Shaping a minibinder for a YdcF family protein

The target is a YdcF family protein from a Gemmatimonadaceae bacterium, possibly just one domain of it.

Target sequence: MTLGGPSASHPTPRFRADAIVVLGRGLHADGTLPHLARQRVQRAAELFAWETAPRIIFSGRCSLMTDEVPPCSEARAMADHALALGLPPAALLLEEDSRDTIGHAHLVLRTFLEPNDWMSIRVVTSDFHIQRASWVFQKVLGLGFDVSFSPAPSELDHSTIAARARDESDIAAFLMEWLADIPDGDPLALARFIWQEHPGYAATAIMTRGAIQARIAELSRAHRGDDGSAAARPVRIVEL

The binder is a 72-residue miniprotein.

Starting sequence: MERSRFFWENSWTRRGRYTFELYASDYSSDEDFRFFKDLLLDFVKRAYPNTDFIIDIEDDGFRVIITLTKRR

Co-folded model of the target and the binder:
């Protein structure tokens, strides 16, 4: 029969990456991984089995928007799950300080990409989050890196995915506004923003978590054309 | 906070290229794949205007690869 047969139609990565990067998706208060986070780890395990990259970076401490501090970082919990799936410990790296998508990109860059001269990554996140993650990573890394994205299927129904996609669009609009004055791929400018202005990382930040929620809600209403008619309840963004 | 020694000034921009890859096999149906493809394409066109970027799209029905190259 044919050499390789139908398997020759399987997707092939555009490039071999130096690392797979898995974005955190929260922890339950008892430190267990939510289903979406387990789905991201499963996708990364598949990519690793396909030899997409020799290393996996798990990225995340806890969500900026959560009030509960879990007993361990999101990154640690994801790596522990990867170990339970049989991945070799030597392949796993942890970025344990980020609290949002901006932090995922910046801290992975500064902690792993720059010190190791790594120029190519495959980013794993949930299917509904790909577009916002891609914008943030391009903003932070610029065009000097080869970056590709592999969605982890959320297996959510269509109406839920559509609702998540609308939320992601509103969050992305806020981030585009918030980071408008920062040049793409400028780690010094971004580091100043993170450590001086971002409420997840700077104790004296002018922007507060409440102000972020309020601005995203305002942008959501503007997209519908309402003059605030939908402002009866604050919008609660779980993950920025 | 993190240690300041992770602050390094450098410009390691070498390729001027950024890629997105979606695979039909990553979705439970062709309808879902087309939904996320259309969503990503629409977002990319708004976020990365072609006056500033060359946008290359490879779509063979089972994967979509989008490559952005910043214009000089």

The site includes a target strand running through Phe145 to Ser150, a helix bearing Gln131, Trp135 and Gln138, and a helical stretch from His158 to Met176. The binder starts with its first strand against the target's strand and its second helix against those helices. All structures and binding effects here are computed, and could be mistaken.

How do Phe43His and Phe62Tyr alter the way the binder recognises the target? Recognition is predicted to worsen. Phe43, in the binder's second helix, lies against target Gln131, Trp135, Ala172 and Met176. Histidine keeps only Gln131, adding a hydrogen bond to its backbone, while binder loop position 62 loses a faint contact and the binder shifts. The smaller, polar ring may suit this greasy patch poorly, though the two substitutions cannot be separated.

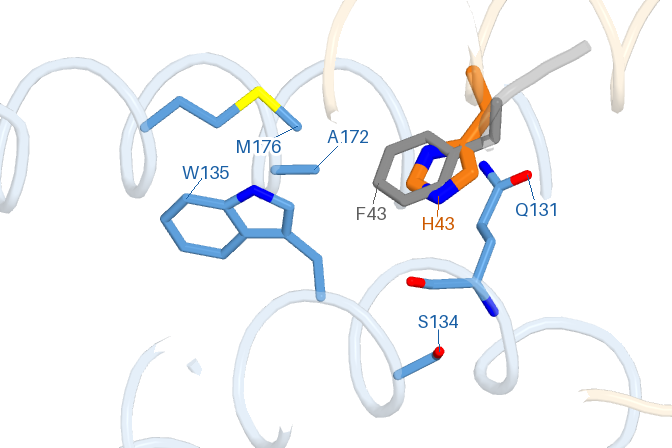
Phe43His near target Gln131, Trp135, Ala172 and Met176, with the old side chain gray, the new one orange and target residues blue. In every panel, a dashed line is a polar contact in that particular model; the description keeps to bonds found in a majority of the models.

Might the mutant with Thr13Lys and Glu21Phe bind more poorly? No, it is predicted to bind far better, and becomes the running best. In the binder's first strand, position 21 trades a salt bridge with target Arg122 for packing against Phe15, Arg122 and Ser148, plus a backbone hydrogen bond to target Phe149. The binder shifts, and its Lys13 makes no lasting contact. The aromatic ring and added strand pairing are the likelier cause, although neither substitution is tested alone.

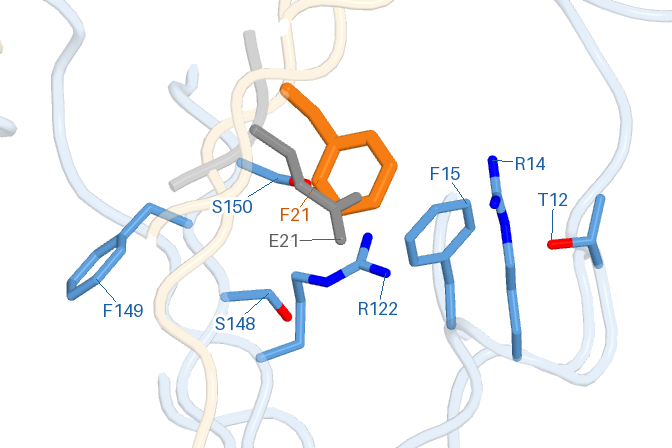
Glu21Phe among target Phe15, Arg122, Ser148 and Phe149.

Is Tyr18His a good idea or a bad one for binding? A bad one, as predicted binding drops. On the binder's first strand, histidine still meets target Gln138, Leu143, Val147 and Phe149, but loses tyrosine's hydrogen bonds to the backbone of target Phe137 and Gly142. Those bonds may matter, or a polar ring may simply sit poorly among largely nonpolar neighbours.

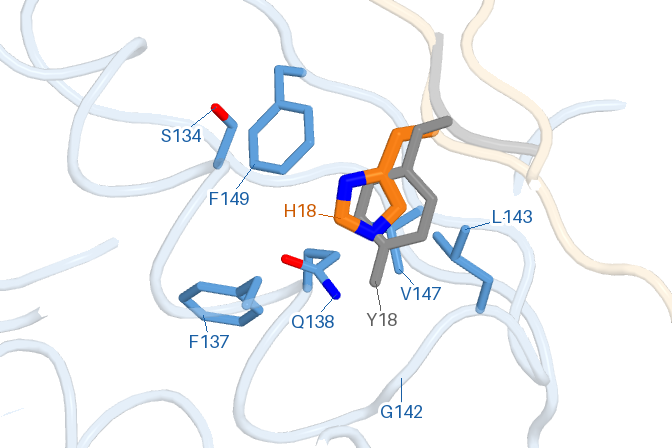
Tyr18His with target Phe137, Gln138, Gly142, Leu143, Val147 and Phe149.

Should Tyr48Phe be a priority when choosing binders to make? Yes, predicted binding rises, and it is carried forward. In the running best, this binder loop tyrosine only grazes target Ser134, Trp135 and Gln138. Phenylalanine settles against Trp135 and Gln138, and binder Phe43 gains contact with target Ala172. Removing the hydroxyl probably lets the ring nestle closer without burying a polar group.

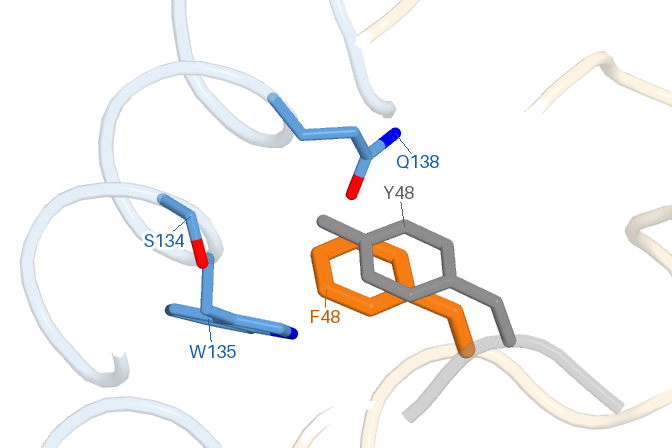
Tyr48Phe beside target Ser134, Trp135 and Gln138.

Does the Arg17Gln mutant bind more tightly than the running best? No, modelled binding is essentially unchanged, so Arg17 stays. Glutamine gives up the salt bridge and packing with target Asp146 but preserves the binder strand's backbone hydrogen bonds to Asp146 and Val147. The backbone seems to matter more here than the charge.

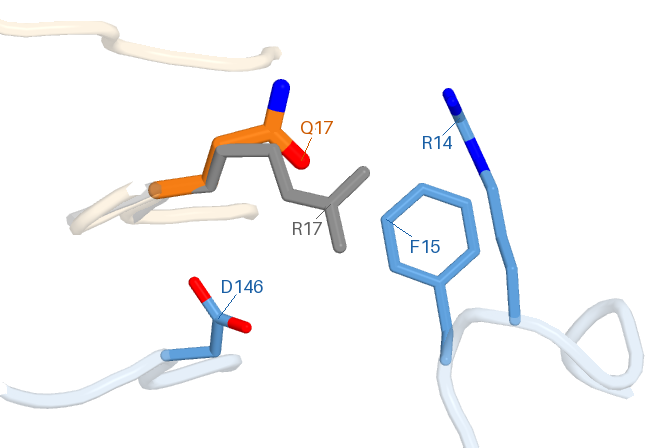
Arg17Gln near target Arg14, Phe15 and Asp146.

Do Phe48Ser and Phe62Trp bring about stronger binding? No, predicted binding weakens. Serine loses the ring's contacts with target Trp135 and Gln138. The binder shifts, and its Trp62 reaches target Gly4, Gly5, Pro6 and Trp50, where phenylalanine had no stable contact. These new contacts apparently fail to make up for what is lost.

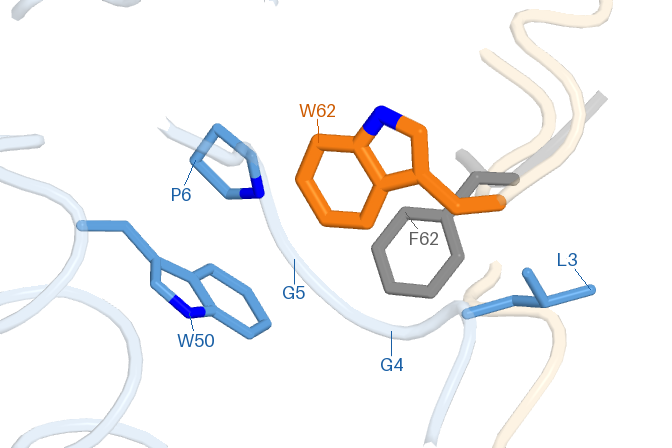
Phe62Trp near target Gly4, Gly5, Pro6 and Trp50, with the old binder laid onto the new pose.

How do Tyr27Arg, Leu40Met, Asp60Glu and Phe62Trp affect recognition? It is predicted to become far worse. In the binder's second helix, Leu40 rests on target Gln131, which methionine only brushes. Binder position 27 loses a slight touch on target Asp127, and positions 60 and 62 have no lasting contact before or after. The binder adopts a different pose, which these small local changes do not explain.

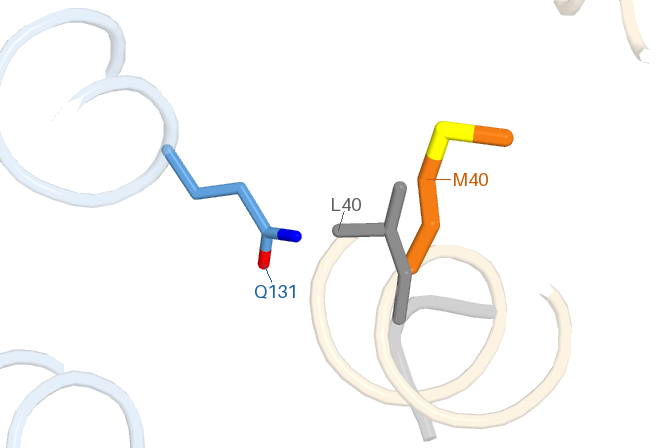
Leu40Met beside target Gln131, with the old binder laid onto the new pose.

Might a mutant combining Asp32Asn, Phe48His, Glu58Leu and Lys70Asn bind more poorly? Yes, far poorer binding is expected. Binder His48 scarcely reaches target Trp135 and Gln138, and Leu58, in the binder's second strand, cannot keep glutamate's salt bridge to target Arg14. The new asparagines retain a hydrogen bond to target His158 and packing on target Leu143, respectively. The changes at 48 and 58 are plausible culprits, but neither is isolated.

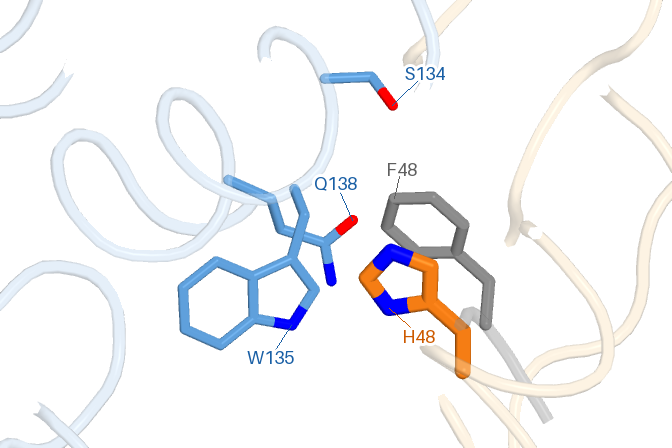
Phe48His beside target Ser134, Trp135 and Gln138.

What about Phe48Leu, good idea or bad? Bad, since modelled binding falls. Leucine keeps target Gln138 but loses Trp135, and binder Leu40 and Phe43 lose contact with target Gln131 and Ala172, respectively. Hydrophobicity alone seems insufficient: taken with the tyrosine, serine and histidine results, this suggests the spot prefers a flat, wholly nonpolar ring.

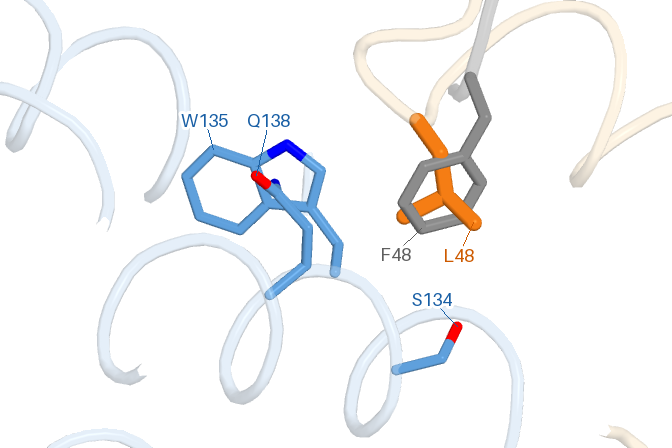
Phe48Leu next to target Ser134, Trp135 and Gln138.

Should the mutant with Tyr18Leu and Asp26Tyr be prioritized? No, its predicted binding is lower. Binder Leu18 holds target Gln138 and Val147 but loses Phe149 and the hydrogen bond to Gly142. In a binder loop, Tyr26 packs against target Arg43 and Pro153, giving up aspartate's salt bridge to that arginine. Either loss could be responsible.

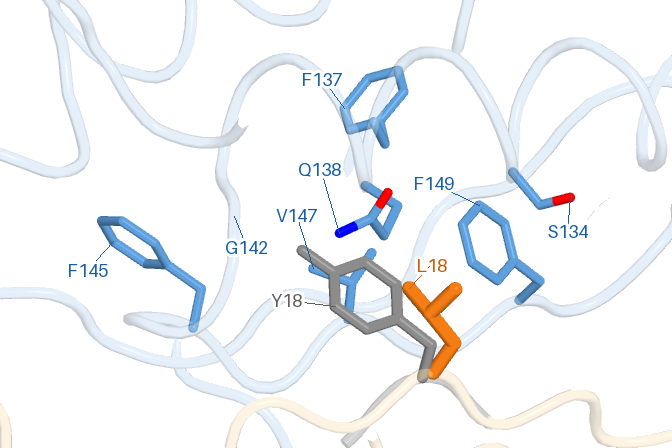
Tyr18Leu with target Gln138, Gly142, Val147 and Phe149.

Does the mutant with Arg15Gly, Phe35Leu, Phe36Tyr and Phe43Trp bind more tightly than the running best? Yes, it is predicted to, and all four are kept. Binder Trp43 hydrogen bonds to target Ser134 and the Gln131 backbone. It no longer packs on target Trp135, but adds Ser169 and Met176 to Gln131 and Ala172. Binder Tyr36 gains a hydrogen bond to the backbone of target Asp127 and contact with Ile161. Binder Leu35 keeps only target His158, and Gly15 sheds arginine's packing.

Credit cannot be assigned, but the larger rings plausibly help by combining polar bonds with broad packing. Histidine at 43 also bonded to target Gln131, but covered much less surface.

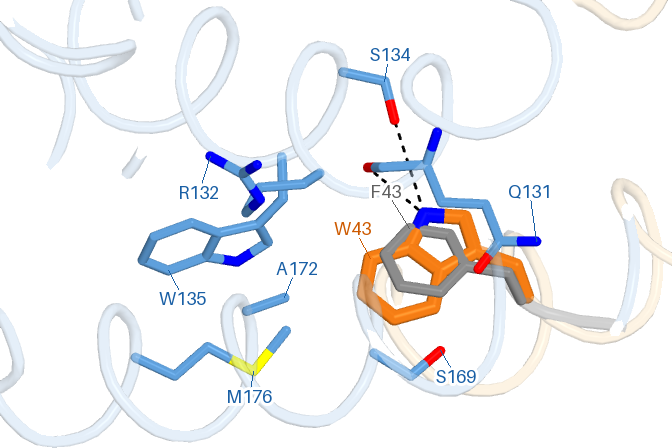
Phe43Trp among target Gln131, Ser134, Trp135, Ser169, Ala172 and Met176.

Do Phe7Lys and Leu39Asp produce stronger binding? No, computed binding roughly matches the running best, which stands. In the binder's second helix, position 39 exchanges packing on target Ala165 for a hydrogen bond to His158. In its first helix, Lys7 skims target Glu114, Asp117, Trp118 and Phe145, where phenylalanine had no firm contact. Both positions may be tolerant, or the effects may cancel.

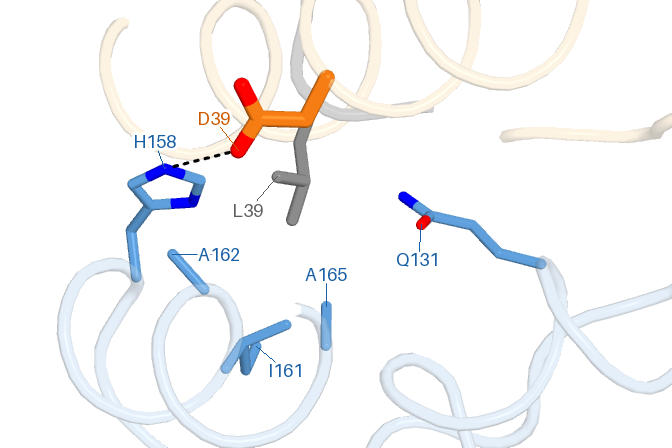
Leu39Asp near target His158 and Ala165.

How do Trp12Leu, Gly15Tyr, Thr19Lys and Leu39Val change recognition? The prediction is far worse, with no reliable placement of the binder. Beforehand, binder Thr19 pairs with the backbone of target Val147 and Phe149, Gly15 lies near the start of that target strand, Leu39 touches target Ala165, and Trp12 has no stable contact. Bulkier residues at 15 and 19 might disturb the pairing, but without a trustworthy structure this is a guess.

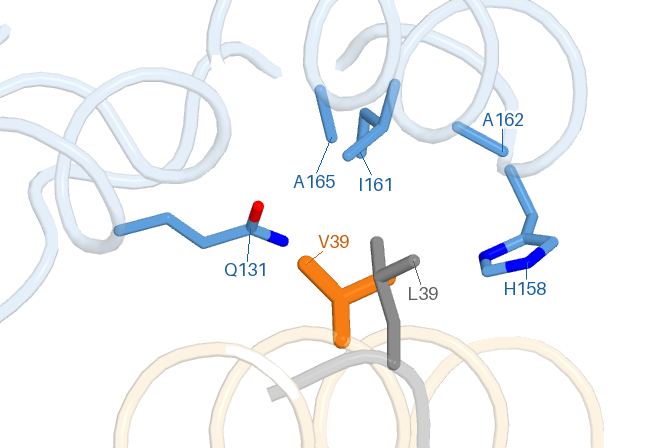
Leu39Val near target His158 and Ala165, with the mutant laid onto the earlier design's pose.

Might Thr19Ile alone be expected to bind more poorly? Yes, weaker binding is predicted. Threonine rests on target Ser148 while its backbone pairs with Val147 and Phe149. With isoleucine the binder takes a different pose, and these contacts give way to a backbone hydrogen bond with target Gln138. Isoleucine normally suits strands, so the cause is unclear, though threonine's smaller size or hydroxyl may favor the original pairing.

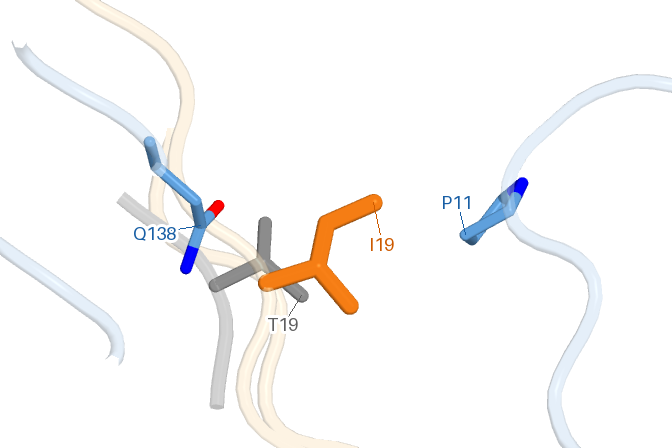
Thr19Ile with target Pro11 and Gln138, the old binder laid onto the new pose.

Is pairing Ser28Leu with Glu58Leu a good idea or a bad one? A bad one, with a large drop in predicted binding. Binder loop position 28 makes no lasting contact either way. Binder Leu58 touches target Pro6 in place of the salt bridge to Arg14, and the binder shifts, pulling its Phe21 off target Phe15. Both mutants carrying Glu58Leu fare much worse, which implicates the salt bridge without proving its role.

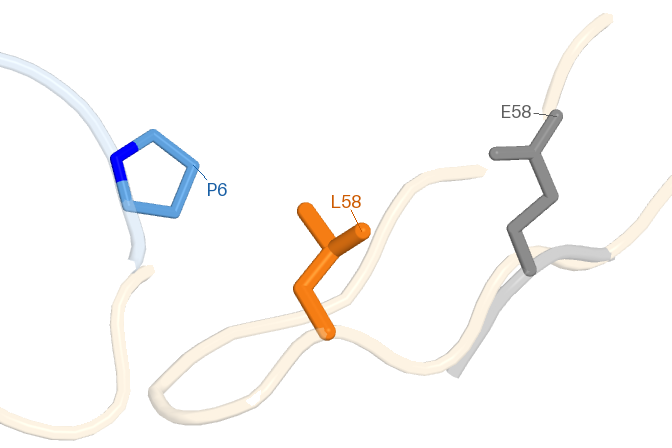
Glu58Leu near target Pro6, with the old binder laid onto the new pose.

Does Tyr18Ile deserve priority? Not particularly, as predicted binding is about the same, and tyrosine stays. Isoleucine loses target Val147 and the hydrogen bond to Gly142 but keeps Gln138 and Phe149, so that bond appears dispensable. Histidine is more polar and the leucine mutant loses target Phe149, which hints that nonpolar contact with this ring matters, although those mutants have earlier backgrounds.

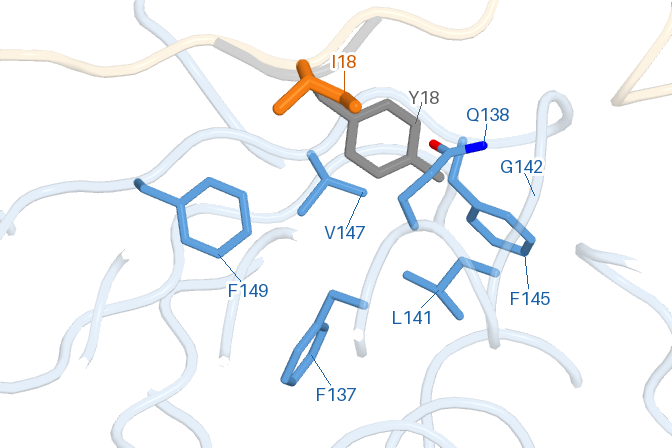
Tyr18Ile with target Gln138, Gly142, Val147 and Phe149.

The best design overall carries Thr13Lys, Arg15Gly, Glu21Phe, Phe35Leu, Phe36Tyr, Phe43Trp and Tyr48Phe. It is predicted to bind far better than the start, with a confidently modelled interface.

Final sequence: MERSRFFWENSWKRGGRYTFFLYASDYSSDEDFRLYKDLLLDWVKRAFPNTDFIIDIEDDGFRVIITLTKRR

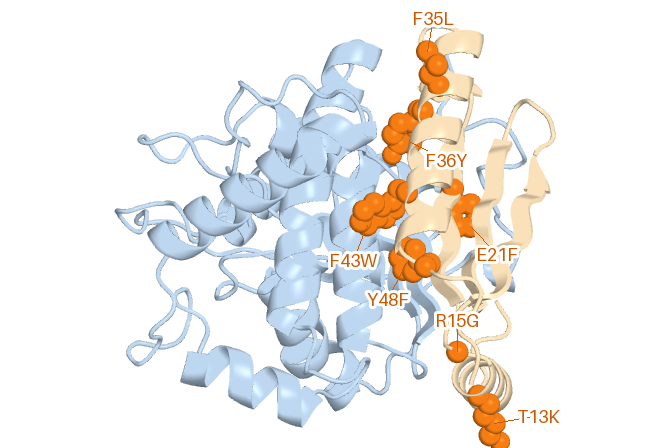
The final complex, with the target pale blue, the binder pale orange and side chains that differ from the start as orange spheres.

The predictions favor a binder whose residues 16 to 21 pair with the backbone along target Leu143 to Phe149. Within that stretch they favor tyrosine or isoleucine at 18, threonine at 19 and, probably, phenylalanine at 21 against target Phe15 and Arg122. The charge at binder position 17 appears optional.

Against the target's helices, they favor phenylalanine at binder position 48, beside target Trp135 and Gln138. With less certainty, they favor large hydrogen-bonding rings at 36 and 43, tyrosine and tryptophan respectively. Binder Asp26 and Glu58, facing target Arg43 and Arg14, look worth keeping. The choices to avoid are histidine at 18, isoleucine at 19, smaller or polar residues at 48 and, more tentatively, histidine at 43 and leucine at 58.